The starting design was an antibody Fv, modelled against a nucleoside diphosphate kinase regulator from Marinoscillum with both its heavy chain (HC) and light chain (LC) engaged.

Target: MNRRLITIIDYERLLALKELALLTTETSENVRKLYTELMHAHMLKPGYISENAITMNSRILLRELHTGRQIDLTITYPRDSNAMERRVSVFSEIGTALLGKLVGDRVSWKIKDREAHFEILEVLYQPEAVGHFNL

Starting design: VH: QVQLQQSGPGLVKPSQTLSLTCTVAGGSISDDYSFWSWIRQPAGKGLEWIGRISYGGYTNYNPSLKSRVTISVDTSKNQFSLRLSSVTAEDTAVYYCARKRRYDIDTPLRMDVWGKGTTVTVSS VL: AIRMTQSPSSLSASVGDRVTITCQASQDVYSLLNWYQQKPGKAPKLLIYVTSRLQTGVPSRFSGSGFGTDFTFTISSLQPEDIATYYCQQSFQRPRTFGQGTKLEIK

Numbering is sequential along each chain, and residues without HC or LC belong to the target. HC Y58 lay against A129, V130, G131 and F133, while LC L32, LC V50 and LC F92 covered a patch including L5, L102 and V103. Antibody arginines formed salt bridges with E51, E119 and E122.

All structures and binding changes came from a model's assessment of each predicted interface, not from measurement. Each variant was compared with its parent, the best design so far.

HC D31E was predicted to boost binding greatly and was kept. Neither acid at this CDR-H1 position held a steady target contact. Elsewhere, LC F92 gained packing against L102 and LC F67 left N2, shifts that did not readily explain so large a gain.

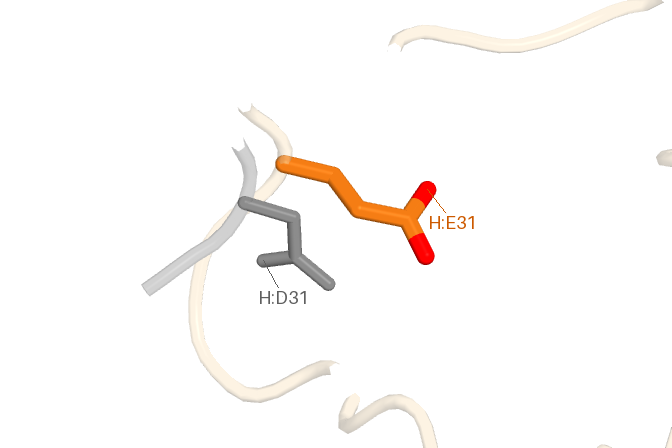
HC D31E, with no target residue in range; close-ups show old side chains gray, new ones orange and target residues blue. Here and below, any dashes link polar atoms that lie close in one sampled model; only those that persist from model to model count as bonds in the text.

Combining HC Y58G, HC R101H and LC L32I sharply decreased predicted affinity. In the parent, HC Y58 covered the patch around V130, HC R101 hydrogen-bonded to N52 and the V123 backbone, and LC L32 touched N52 and V103. The variant could not be placed reliably, and no single replacement could be blamed.

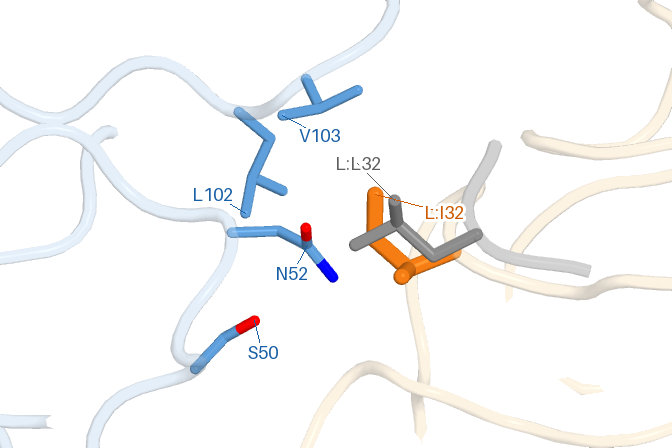
LC L32I beside S50, N52, L102 and V103.

HC G56T, in CDR-H2, was predicted to be highly advantageous and was carried forward. Where glycine had made no lasting contact, threonine hydrogen-bonded to the V130 backbone and nestled against that residue, probably because it offers both a hydroxyl and a methyl group. HC R102 also gained a hydrogen bond to the V123 backbone and packing against L124.

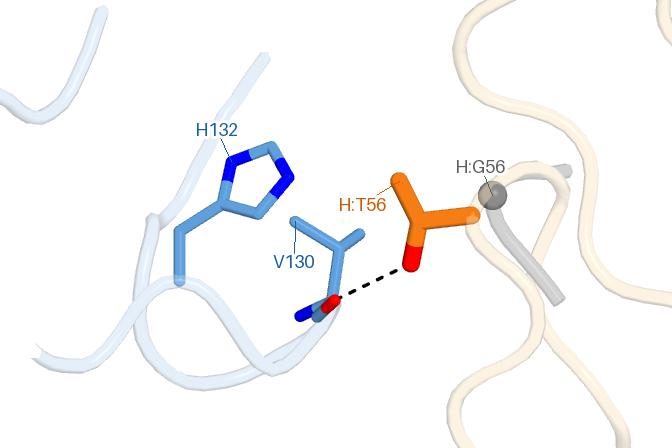
HC G56T beside V130 and H132.

HC I29V was predicted to be neutral, so the parent stayed. Neither side chain at this CDR-H1 position engaged the target.

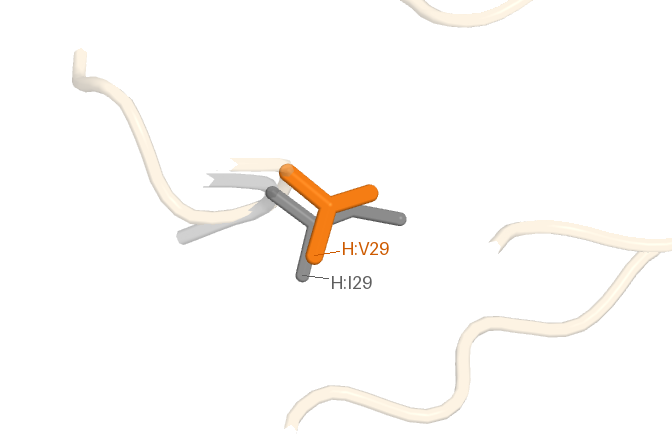
HC I29V, with no target residue close enough to draw.

HC S54A was predicted to be tolerated but was not adopted. Alanine rested against V130 as serine had, suggesting that this CDR-H2 hydroxyl was dispensable.

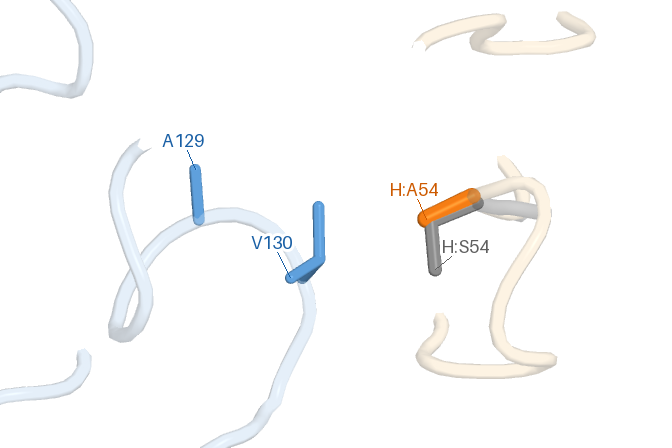
HC S54A near A129 and V130.

Together, HC T56N, HC Y58D and HC Y103I gave a far poorer predicted binder, with no dependable pose. The first two altered residues that had held the V130 region, whereas HC Y103 had no steady contact in this parent. A charged aspartate may have suited that largely nonpolar patch badly, but its effect was not isolated.

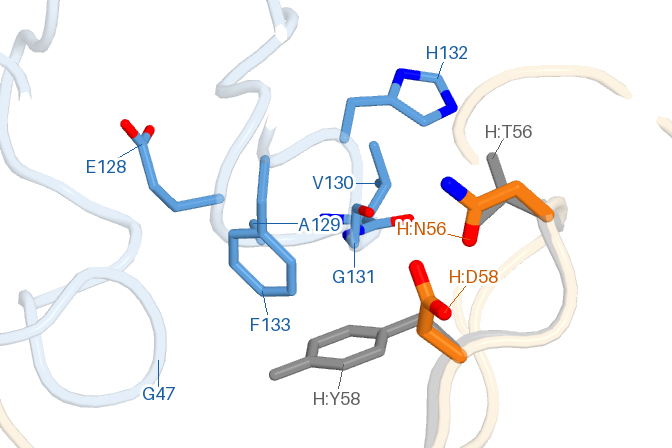
HC Y58D and HC T56N, laid onto the parent's pose near A129, V130, G131 and F133.

HC S54M was predicted to be severely damaging. Serine had sat against V130, but with methionine the model found no convincing placement. Since alanine had been tolerated, the site probably lacked room for a long side chain.

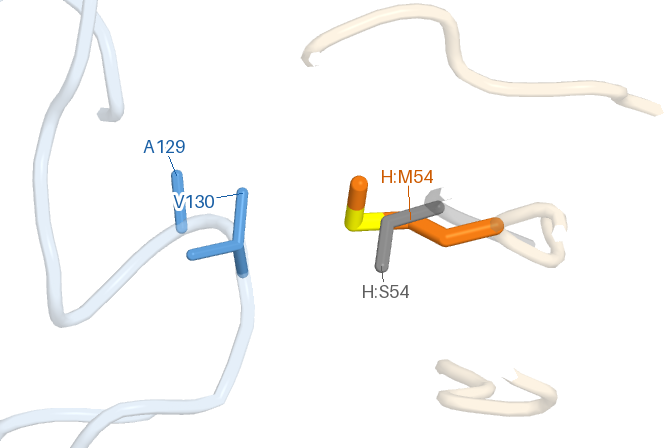
HC S54M near A129 and V130.

The combination of HC F35L, LC S31Y and LC R53K was predicted to diminish binding greatly. HC F35 had touched V130, and LC S31 had hydrogen-bonded to the V103 backbone. LC R53 had paired with E119 while bonding to the I120 and L121 backbone, a network lysine would struggle to reproduce. Without a trustworthy pose, the cause remained unresolved.

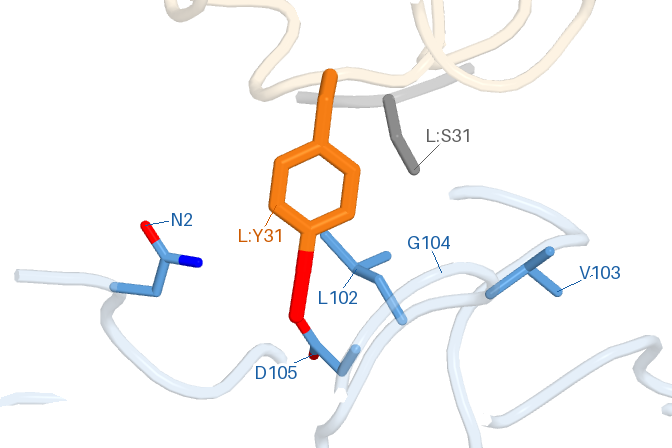
LC S31Y among N2, L102, V103, G104 and D105.

With HC N60L, predicted affinity decreased steeply. This CDR-H2 asparagine had only grazed A129, and leucine made no steady contact, while HC R52 gained a hydrogen bond to the A129 backbone. The contacts did not explain the loss.

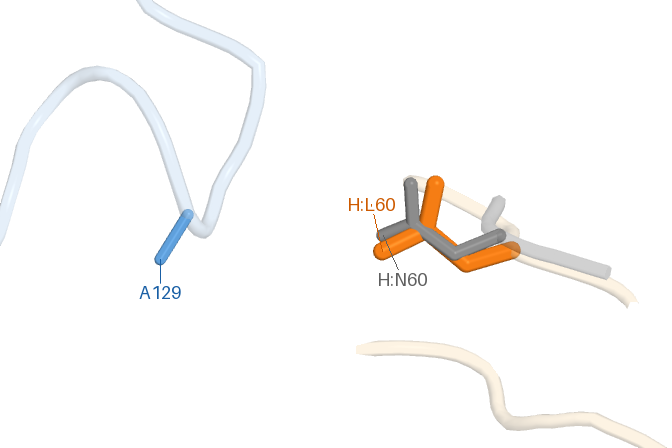
HC N60L near A129.

HC R110H left predicted affinity about unchanged, and the parent stood. The salt bridge from this CDR-H3 position to E122 disappeared, as did the packing of HC R102 against L124 and HC I105 against L61. These contacts apparently added little here.

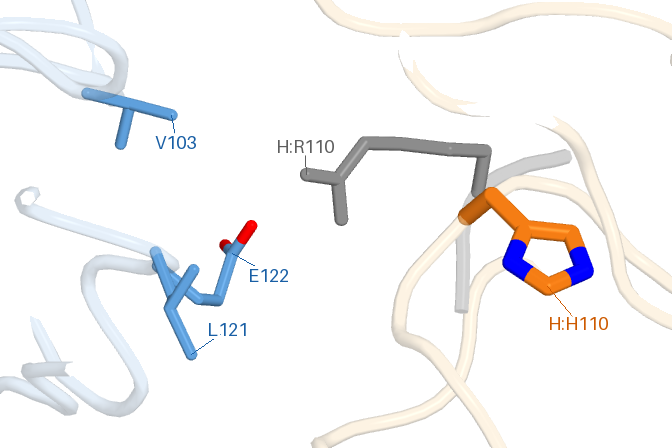
HC R110H near V103, L121 and E122.

A variant carrying HC K100R, HC I105V and LC P95S was predicted to be beneficial and became the parent. HC R100 lost lysine's salt bridge to E51, HC V105 stayed against L61, and LC S95, like proline, made no steady contact. Next door, LC R94 exchanged its E51 salt bridge for packing against G47 and hydrogen bonds to the P46 and I49 backbone, while HC R110 let go of E122. Removing proline may have let CDR-L3 adjust, although no replacement was tested alone.

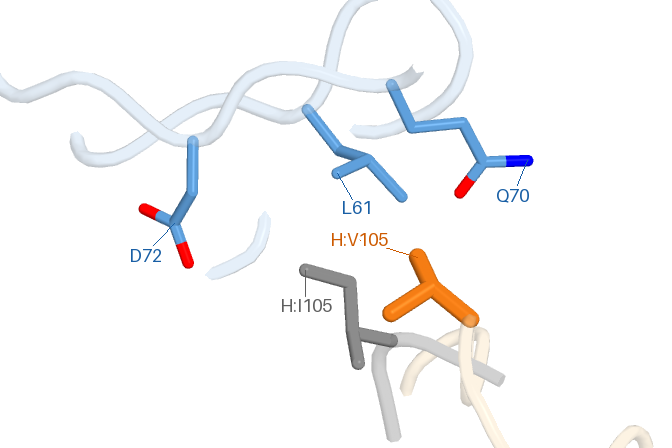
HC I105V beside L61, Q70 and D72.

HC Y33N and HC Y103M, with the reversion LC S95P, were predicted to be deleterious. HC Y33 had hydrogen-bonded to R59 and leaned on L124, whereas the shorter asparagine only brushed L124. HC M103 touched L121 and E122 instead of L61 and E122. LC R94 abandoned its new loop contacts for E51, HC R110 regained E122, and HC V105 reached D72. The loss could have come from either missing ring or the restored proline.

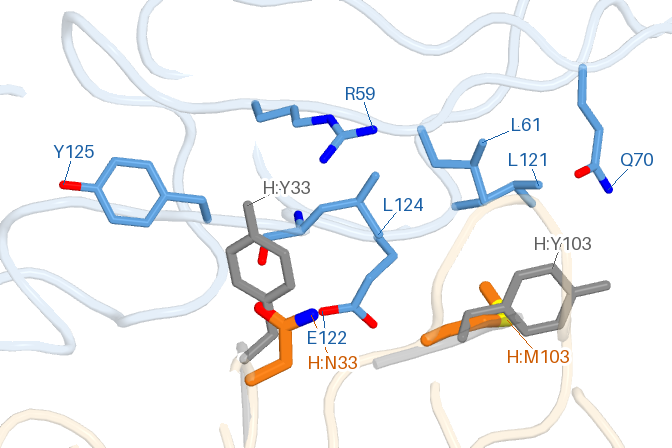
HC Y103M and HC Y33N near R59, L61, L121, E122 and L124.

LC F92Y, in CDR-L3, was predicted to be neutral and was not retained. Tyrosine lost contact with L102 but preserved the packing against L5 and S50 and the main-chain hydrogen bond to S50, so either ring seemed adequate.

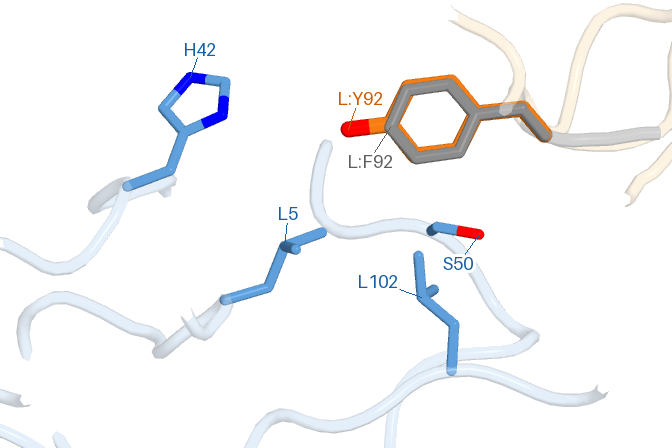
LC F92Y among L5, H42, S50 and L102.

HC T56S, HC R100K and HC R102L together were predicted to be tolerated, leaving the parent in place. Serine kept the hydrogen bond to the V130 backbone without the packing, lysine recovered E51, and leucine skimmed E122 and V123 instead of resting on L124. HC Y33 traded R59 for the Q126 backbone and V130, and HC R110 regained E122. Gains and losses may have cancelled.

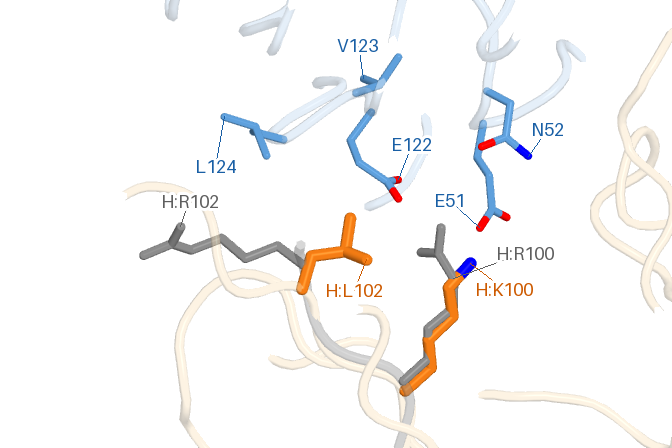
HC R102L and HC R100K near E51, N52, E122, V123 and L124.

HC Y58A made no appreciable difference to predicted affinity and was not kept. Alanine retained V130 but gave up A129, G131 and F133, and HC V105 lost L61. Despite its broad footprint, the ring appeared dispensable in this parent.

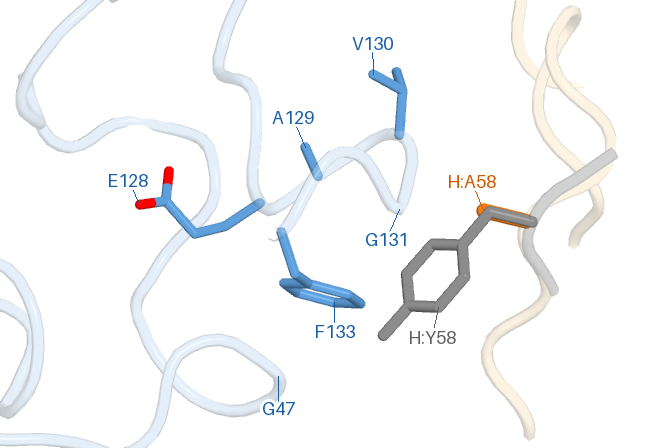
HC Y58A beside A129, V130, G131 and F133.

The best design overall carried HC D31E, HC G56T, HC K100R, HC I105V and LC P95S, and was a far better predicted binder than the start, with a confidently modelled interface.

Final design: VH: QVQLQQSGPGLVKPSQTLSLTCTVAGGSISEDYSFWSWIRQPAGKGLEWIGRISYTGYTNYNPSLKSRVTISVDTSKNQFSLRLSSVTAEDTAVYYCARRRRYDVDTPLRMDVWGKGTTVTVSS VL: AIRMTQSPSSLSASVGDRVTITCQASQDVYSLLNWYQQKPGKAPKLLIYVTSRLQTGVPSRFSGSGFGTDFTFTISSLQPEDIATYYCQQSFQRSRTFGQGTKLEIK

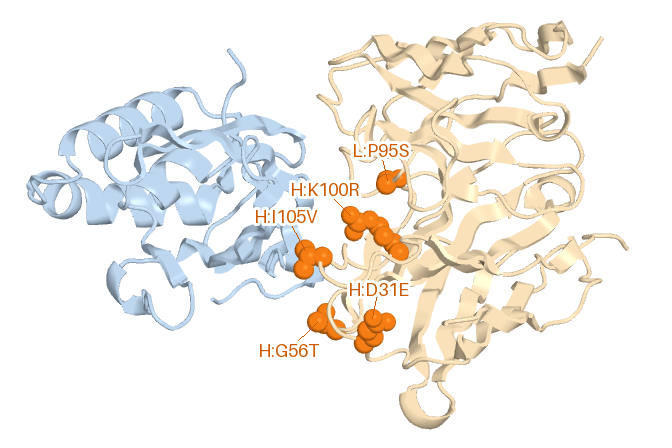
The final complex, with the target pale blue, the antibody pale orange and side chains that differ from the start as orange spheres.

For this target, the predictions favored a close fit around V130, with a small hydroxyl-bearing residue at HC 56 to reach the backbone and a small side chain at HC 54. They also preferred glutamate to aspartate at HC 31, for reasons the contacts left unclear.

The favored interface placed HC Y33 against R59 and L124, an aromatic ring at LC 92 against L5 and S50, and LC R94 along the backbone around G47, with serine following it. HC R52 and LC R96 paired with E51, and LC R53 with E119, although none of these arginines was tested alone. The HC Y58 ring and the HC R110 salt bridge looked optional. The predictions argued against bulk at HC 54, leucine at HC 60 and, in most cases, replacing several contacting residues at once.